# Substitutions in an antibody against a DUF2147 protein

The target was a DUF2147 domain-containing protein from Sphingomonadales. Its site consisted mainly of strands, with a hydrophobic loop and two arginines. The binder was an antibody Fv.

Target: MRPSLAGAAAALALSAQATAADPSVAGTWITADRSAVVRIAECGASLCGTVVQVLATGSDVPRNDARNPNAALRARPLVGVRVLSGFSARGNQWSGGTAYDPKSGNSYRATLALAPGGRLKVTGCVLIVCRSQCWTRS

Starting design: VH: EVQLVESGGGLVQPGGSLRLSCAASGFTFMNYVMNWVRQAPGKGLEWVSWIIQAFDDIYYADSVKGRFTISRDNAKNSLSLQMNSLRDEDTAVYYCARGDAFKRKGGMDVWGQGTTVTVSS VL: DIQMTQSPSSVSASVGDRVTITCRASQGISSYLAWYQQKPGKAPKFLIYAASTLYSGVPSRFSGSGSGTDFTLTISSLQPEDFATYYCLQSHSKPLTFGGGTKVEIK

Here is the predicted structure of the unmutated complex.
């Protein structure tokens, strides 16, 4: 015979946490220009993406966030920079988030969606002007 | 303090050229969409052009397309409008204005005081 | 291009009156609408963005409403400093377009 109080508490805790599955877009992705690997994972109630590897090579390739609009951040290493933040599920997409591109220093309102061939379609917008690129799973 | 200051206006004959400048201060210039807006004497406001650094997106009103060139220099915090083949109908006060890329849905929140261009024979 | 039809073109009102100005877009613009106030010889001042959100420092007697195609600017109790020309702007589609303006005159 189970203790009735412990059983009730265990059942509630199990049901509240059993559905925290990985989102379909989670994992590691190679950017469209193949310059970096980005890890997408849950961050609180949203999705975030962080640079985990810089793929570009050469002595003149920046390893720091040198074009950031905030001068105080320009010396930070590219590895660890959050390039995707604030995405929420909306139907078959993750929307409402922001993308930051260290190569230009620009930020975009963004959406993420799975695309054919196991690719990730990343769409970035400034006001009404939008462009898309596809990342590949690493 | 956030400021935009236009310069370069003046009197010019039809067919002539002028280059307008807008000096920006007090904000992170590269984070903003920059616009030119003009107002002919006694008339309403007319949007002329914008430049968005992201995607290198530049767009012109049909009335100036092919004659005007917008550019920005983020290192100098400056916006420019090269105006060629000027016509009488280009006579106006020219304003530069910034638009937030992420807030306010593109509303132009800060304007300069304007610079006057007069095209007259 | 999206045409913005602003009405009335002018209105005469007394201090303390409620003044209502409308803008109609030729196609849906969601809430990509801003309102500006302009006094003679001065640059436009930003009043309202996203159809209904007051810009910082704008008196609470100004309010905006609408979505889609029909938008309204209301001045709940007209003050002497409110006589000016008011413009709406759509930022949903390029080219950006202003309404023709509404001149508010104090009787």
């Amino acid at each position: 015979m189970r203790p009735s109080l412990a059983g009730a508490a265990a059942a509630l805790a199990l049901s509240a946490q059993a559905t925290a599955a990985d989102p379909s877009v989670a994992g590691t992705w190679i950017t469209a220009d193949r310059s970096a690997v980005v890890r997408i994972a849950e961050c609180g109630a949203s999705l975030c993406g962080t640079v985990v590897q810089v793929l570009a090579t050469g002595s003149d390739v920046p390893r720091n966030d040198a074009r950031n609009p905030n001068a105080a951040l320009r010396a930070r290493p590219l590895v660890g920079v959050r390039v995707l933040s604030g995405f929420s599920a909306r139907g078959n997409q993750w929307s409402g988030g922001t993308a930051y591109d260290p190569k230009s220093g620009n930020s975009y309102r963004a959406t993420l969606a799975l695309a054919p061939g196991g690719r990730l379609k990343v769409t970035g917008c400034v006001l009404i002007v939008c462009r898309s690129q596809c990342w590949t799973r690493s | 303090e956030v400021q935009l200051v236009e310069s370069g206006g003046g009197l010019v004959q039809p067919g002539g050229s002028l280059r307008l400048s807008c000096a920006a201060s007090g904000f992170t210039f590269m984070n903003y969409v920059m616009n030119w807006v003009r107002q002919a004497p006694g008339k309403g406001l007319e949007w002329v052009s914008w430049i968005i650094q992201a995607f290198d997106d530049i767009y012109y009103a049909d009335s100036v397309k092919g004659r005007f060139t917008i550019s920005r220099d983020n290192a100098k915090n400056s916006l420019s409008l090269q105006m060629n083949s000027l016509r009488d109908e280009d006579t106006a006060v020219y304003y530069c204005a910034r638009g937030d890329a992420f807030k306010r849905k593109g509303g132009m929140d800060v304007w300069g005081q304007g610079t006057t261009v007069t095209v007259s024979s | 291009d999206i045409q913005m039809t602003q009405s009335p073109s002018s209105v005469s009102a007394s201090v303390g009156d409620r003044v209502t100005i409308t803008c109609r877009a030729s196609q849906g613009i969601s809430s990509y609408l801003a309102w500006y106030q302009q006094k003679p010889g001065k640059a436009p001042k930003f009043l309202i963005y996203a159809a209904s959100t007051l810009y910082s420092g704008v008196p609470s007697r100004f309010s905006g409403s609408g979505s889609g195609t029909d938008f309204t600017l209301t001045i709940s109790s007209l003050q002497p400093e409110d006589f000016a020309t008011y413009y709406c702007l759509q930022s949903h589609s390029k080219p950006l377009t202003f309404g023709g303006g509404t001149k508010v005159e104090i009787k």

All structures and changes in binding were computed; none was measured. Numbering is sequential along each chain. Binder residues are labelled heavy or light, and unlabelled residues belong to the target. Each round modified the template, the best design so far, and only an improvement was carried forward.

## Round 1: heavy A54Q and F55L

In CDR-H2, heavy Ala54 touched Asn106, Tyr108 and Val126, while heavy Phe55 covered Tyr108, Gly124, Cys125 and Val129 through Arg131. The thing to know about this pair is that it greatly strengthened the predicted interaction, giving a new template.

Heavy Gln54 added a backbone hydrogen bond to Tyr108, heavy Leu55 traded Gly124 and Cys130 for Val126, and light Tyr32 reached Ile128. The smaller leucine may have let the loop settle, although neither substitution was isolated.

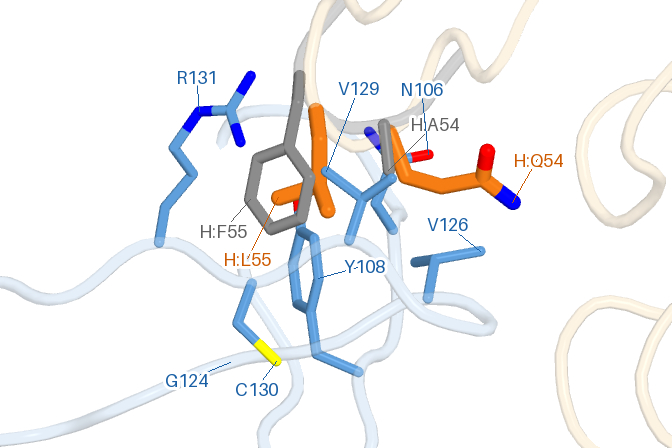
Heavy A54Q and F55L near Tyr108, Val126 and Val129, with old side chains gray, new ones orange and target residues blue. The close-ups each come from a single predicted structure, whose polar contacts are dashed; the discussion ignores those that don't recur across predictions.

## Round 2: heavy W50F and F102D

Heavy Trp50 lay against Leu127, Ile128 and Val129, and heavy Phe102, in CDR-H3, against Ser107, Tyr108 and Arg109. Once these substitutions were in the sequence, predicted affinity was far lower.

The variant could not be placed reliably. Shrinking one ring and replacing another with a charge probably sacrificed hydrophobic packing.

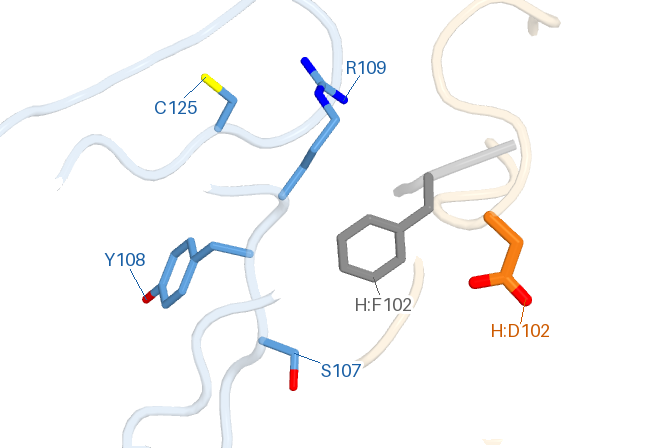
Heavy F102D overlaid on the template pose near Ser107, Tyr108 and Arg109.

## Round 3: heavy M30D and A101D, light K94I

Heavy Met30 touched Pro69 and Gly105, heavy Ala101 hydrogen-bonded to Leu127 backbone to backbone, and light Lys94 grazed Ile128 and Val129. In this binder, the combination sharply reduced modelled binding.

No dependable structure emerged. Burying aspartates against uncharged surface may have cost hydration without compensation.

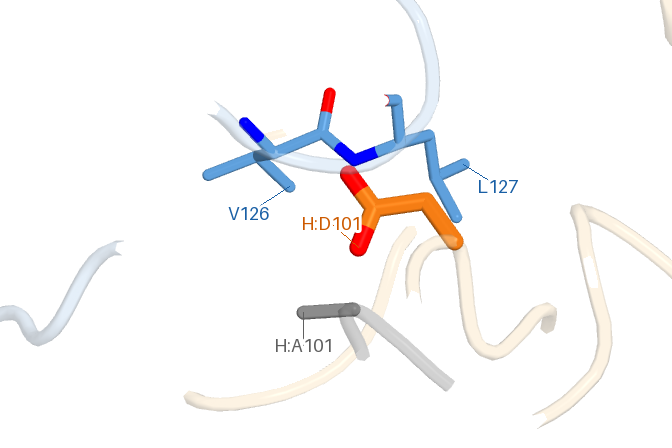
Heavy A101D overlaid on the template pose near Val126 and Leu127.

## Round 4: heavy D57E and R104E, light S93F

Heavy Asp57 touched Val129 and formed a salt bridge with Arg131, heavy Arg104 had no lasting contact, and light Ser93 brushed Ile128. What these substitutions produced was tighter predicted binding, and they entered the template.

Heavy Glu104 formed a salt bridge with Arg109, while heavy Glu57 and light Phe93 behaved like their predecessors. Packing shifted elsewhere too, but reversing a positive charge near Arg109 seemed the likeliest benefit.

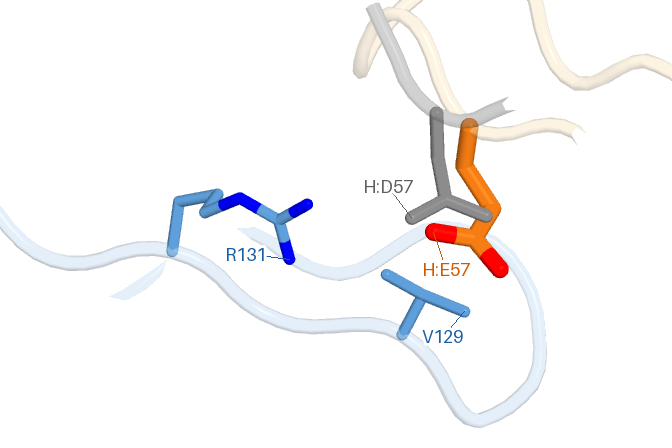
Heavy D57E beside Val129 and Arg131.

## Round 5: heavy M30Q and W50S

Heavy Met30, in CDR-H1, rested on Pro69 and Gly105, and heavy Trp50 on Leu127 and Ile128. The pair was predicted to strongly disfavor complex formation.

The pose was uncertain. Serine presumably could not cover the hydrophobic loop as tryptophan had, and glutamine added polarity beside Pro69.

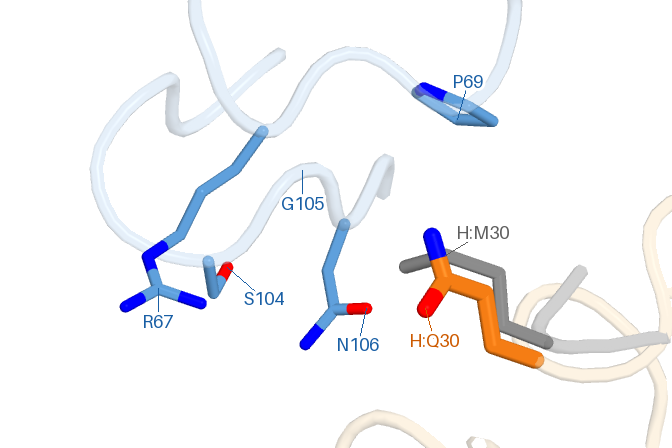
Heavy M30Q overlaid on the template pose near Pro69 and Gly105.

## Round 6: heavy Q54P and E104D

Heavy Gln54 made the backbone hydrogen bond to Tyr108, and heavy Glu104 paired with Arg109. The model suggested that these substitutions left affinity far lower than before.

The new contacts could not be established. Proline lacks an amide hydrogen and restricts the backbone, so it may have disturbed CDR-H2.

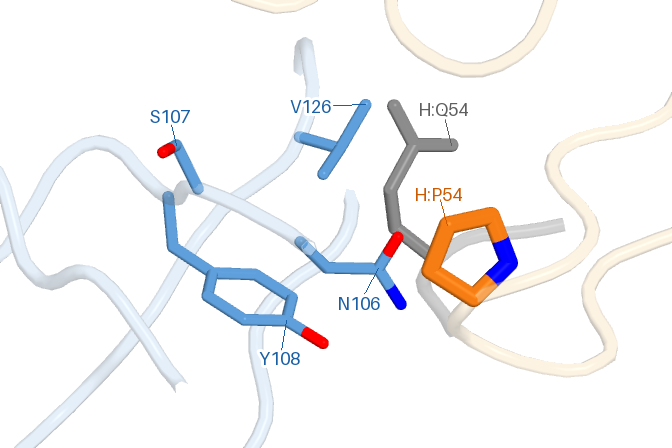
Heavy Q54P overlaid on the template pose near Asn106 and Tyr108.

## Round 7: heavy I52L and F102W

Heavy Ile52 touched Val126, and heavy Phe102 met Tyr108 and Arg109. The point to remember is that these conservative substitutions greatly weakened the predicted interaction.

No trustworthy pose resulted. Altered branching or a larger ring may have spoiled a close fit despite preserving hydrophobicity.

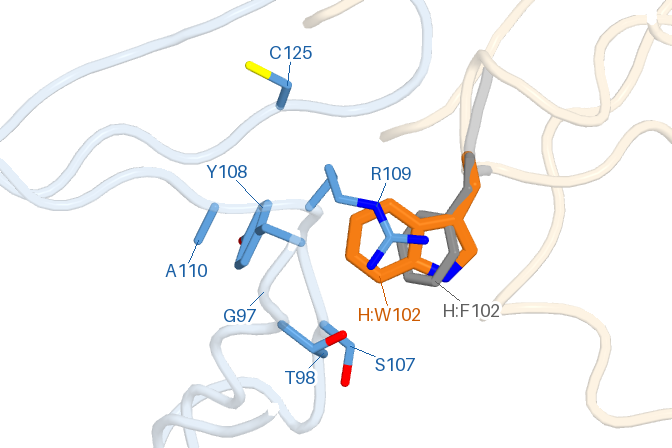
Heavy F102W overlaid on the template pose near Tyr108 and Arg109.

## Round 8: heavy Q54A and A101I

Heavy Gln54 and heavy Ala101 made backbone hydrogen bonds to Tyr108 and Leu127, respectively. With both replaced, computed affinity was much lower.

Heavy Ala54 lost its bond and its Val126 contact, and heavy Glu57 lost its salt bridge. Heavy Ile101 kept its bond and reached Ser107 and Val126, where its bulk perhaps displaced CDR-H2.

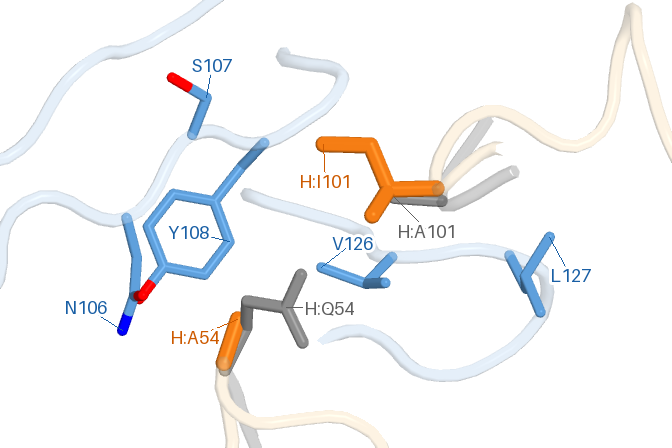
Heavy Q54A and A101I near Tyr108, Val126 and Leu127.

## Round 9: heavy V33Y and A101I

Heavy Val33 packed against Leu127, whose backbone bonded to heavy Ala101. Here, enlarging both severely reduced predicted binding.

Heavy Tyr33 still touched Leu127, while heavy Ile101 met Val126 but lost the hydrogen bond. Since isoleucine had allowed that bond in round 8, combined crowding was a plausible cause.

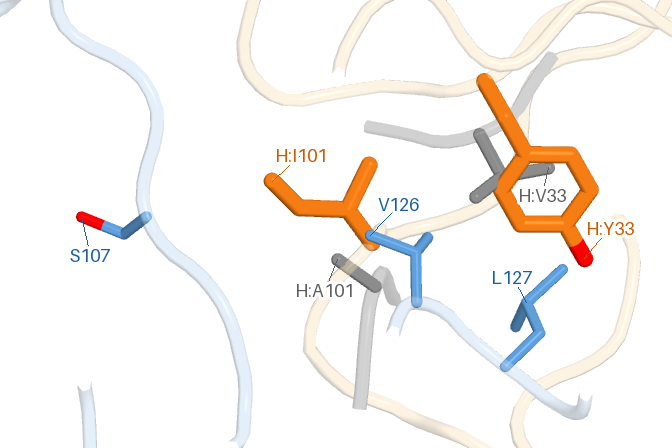
Heavy V33Y and A101I near Val126 and Leu127.

## Round 10: heavy E57D and G99A

Heavy Glu57 engaged Val129 and Arg131, while heavy Gly99, in CDR-H3, had no persistent target contact. The pair produced tighter modelled binding and was carried forward.

Heavy Asp57 preserved the packing and salt bridge, and heavy Ala99 stayed off the target. Heavy Trp50 regained Val129, heavy Leu55 Cys125, and heavy Phe102 Ser107, although heavy Ala101 lost its hydrogen bond. Contacts at the substituted positions did not explain the gain; alanine may have steadied the loop.

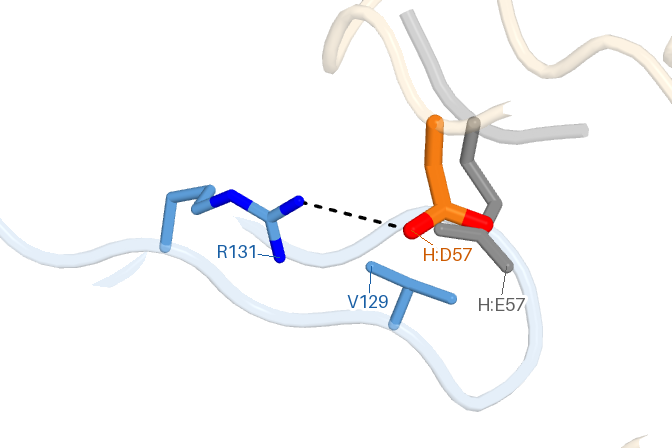
Heavy E57D beside Val129 and Arg131.

## Round 11: heavy Q54P and L55F

Heavy Gln54 bonded to Tyr108, and heavy Leu55 nestled among Tyr108, Cys125, Val126, Val129 and Arg131. By prediction, the pair strongly disfavored complex formation.

Heavy Phe55 added Gly124 and Cys130, but heavy Pro54 lost the Tyr108 bond and Val126, and heavy Gln53 lost its hydrogen bond to Asn106. Broader packing apparently could not compensate.

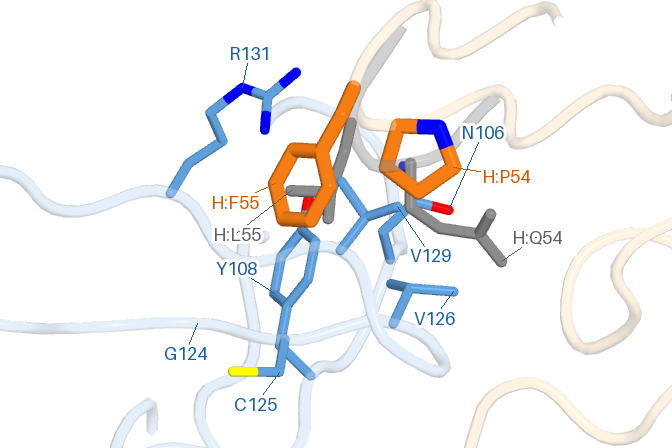
Heavy Q54P and L55F near Asn106, Tyr108 and Val126.

## Round 12: heavy I52L and L55F

Heavy Ile52 and heavy Leu55 both leaned on Val126 and Val129. The model put affinity far below that of the template.

The binding geometry was unresolved. Reshaping two side chains that shared one patch may have overcrowded it.

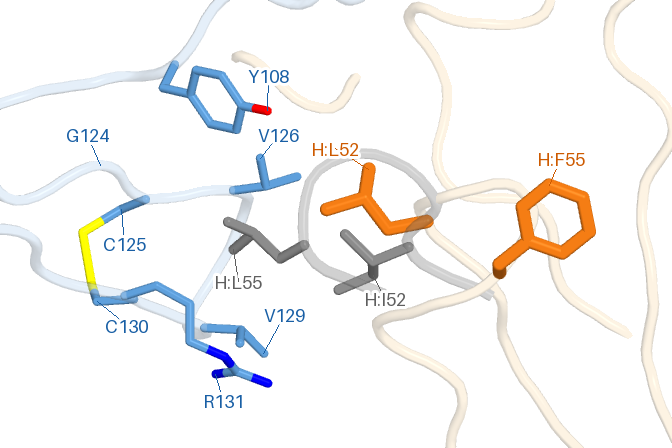
Heavy I52L and L55F overlaid on the template pose near Val126 and Val129.

## Round 13: heavy Q54F, L55Y and D100W

Heavy Gln54 and heavy Leu55 shared Tyr108 and Val126, while heavy Asp100 skimmed Leu127. The main result was a greatly weakened predicted interaction.

No reliable complex was obtained. Three added aromatics were possibly too bulky for the space.

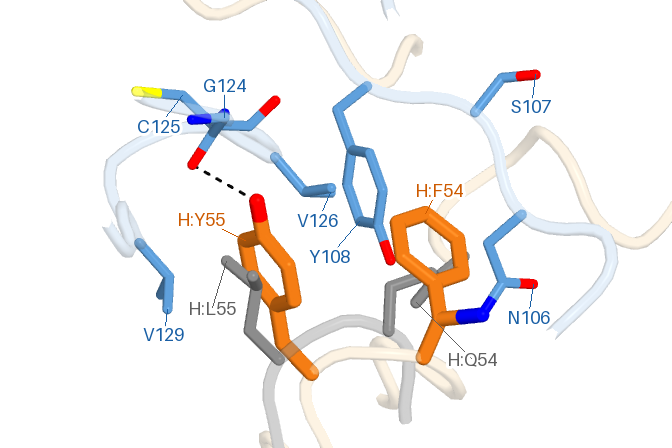
Heavy Q54F and L55Y overlaid on the template pose near Tyr108 and Val126.

## Round 14: heavy T28Y and L55I, light Y32K

Heavy Thr28 grazed Pro69, heavy Leu55 spanned the patch between Tyr108 and Arg131, and light Tyr32 touched Ile128. Once all three were substituted, expected affinity was far lower.

Heavy Tyr28 settled on Pro69 and light Lys32 retained Ile128, but heavy Ile55 exchanged Tyr108 for Cys130, and heavy Met30 lost Gly105. Losing the Tyr108 packing, or placing charge beside Ile128, could have been responsible.

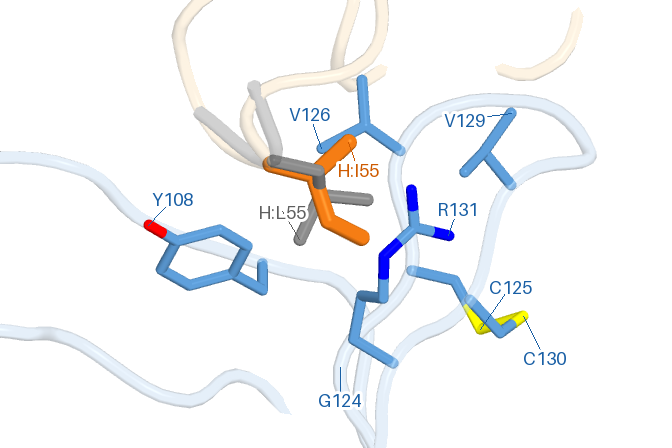
Heavy L55I near Tyr108, Val126 and Cys130.

## Round 15: heavy Q53S and E104Y

Heavy Gln53 hydrogen-bonded to Asn106, and heavy Glu104 paired with Arg109. In this binder, replacing them reduced computed binding drastically.

Neither new residue held a target contact. Serine was probably too short, and neutral tyrosine could not form a salt bridge.

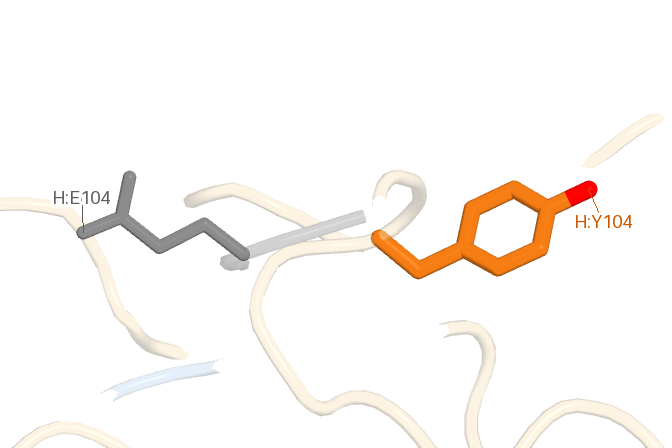
Heavy E104Y, with the template overlaid on the new pose and no target residue close enough to draw.

## Round 16: heavy Q54P and E104D

This pair recurred on the newer template, where heavy Gln54 still bonded to Tyr108 and heavy Glu104 to Arg109. What it produced was much weaker predicted binding.

Heavy Asp104 kept the salt bridge and touched Leu127, whereas the CDR-H2 hydrogen bonds to Tyr108 and Asn106 disappeared. That made proline the likelier cause.

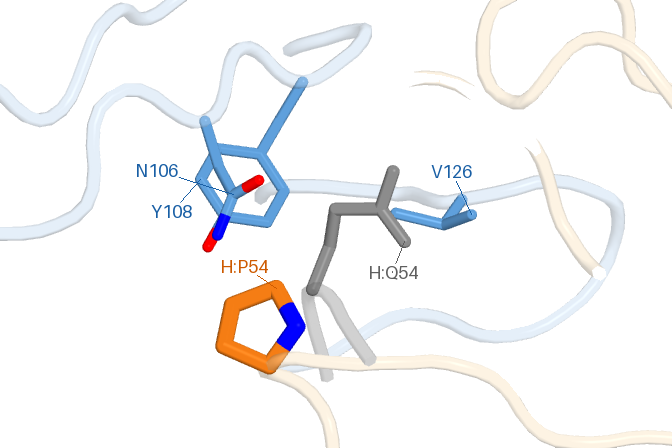
Heavy Q54P near Asn106, Tyr108 and Val126.

## Round 17: heavy Q54P and light F93S

Heavy Gln54 contacted Asn106, Tyr108 and Val126, while light Phe93 only brushed Ile128. The pair was predicted to disfavor complex formation, though less severely than the other proline variants.

The hydrogen bonds to Tyr108 and Asn106 vanished again. Heavy Leu55 gained a backbone hydrogen bond to Arg131, which apparently did not make up for them.

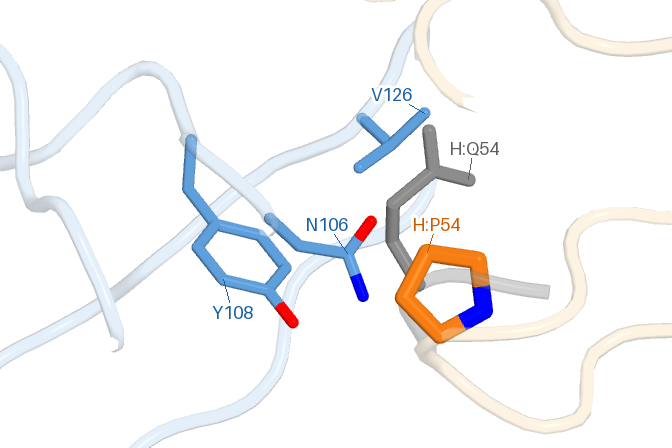
Heavy Q54P beside Asn106, Tyr108 and Val126.

## What this target wants from a binder

The best design came from round 10 and ranked far above the start in predicted binding. It carried heavy A54Q, F55L, G99A and R104E, plus light S93F.

Final design: VH: EVQLVESGGGLVQPGGSLRLSCAASGFTFMNYVMNWVRQAPGKGLEWVSWIIQQLDDIYYADSVKGRFTISRDNAKNSLSLQMNSLRDEDTAVYYCARADAFKEKGGMDVWGQGTTVTVSS VL: DIQMTQSPSSVSASVGDRVTITCRASQGISSYLAWYQQKPGKAPKFLIYAASTLYSGVPSRFSGSGSGTDFTLTISSLQPEDFATYYCLQSHFKPLTFGGGTKVEIK

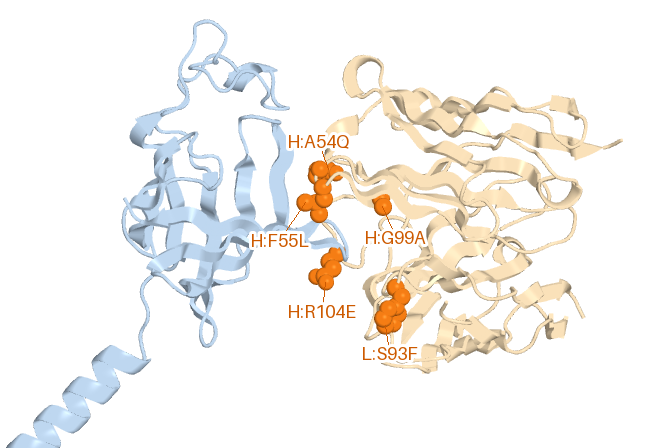
The final complex, with the target pale blue, the binder pale orange and side chains differing from the start as orange spheres.

Because substitutions always came in groups, preferences at single positions remained inferences. The predictions favored closely fitted hydrophobic side chains around Val126 through Val129: heavy Val33, heavy Trp50, heavy Ile52, heavy Leu55 and light Tyr32. Heavy Met30 and heavy Phe102 extended the packing to Gly105 and Ser107.

Around that core, they favored glutamines at heavy 53 and 54, with hydrogen bonds to Asn106 and Tyr108, and acidic residues at heavy 57 and 104, facing Arg131 and Arg109. Alanine suited heavy 99 and 101.

They disfavored proline at heavy 54, smaller residues at heavy 50, altered branching at heavy 52 or 55, extra bulk at heavy 55, 101 or 102, and aspartate at heavy 30, 101 or 102.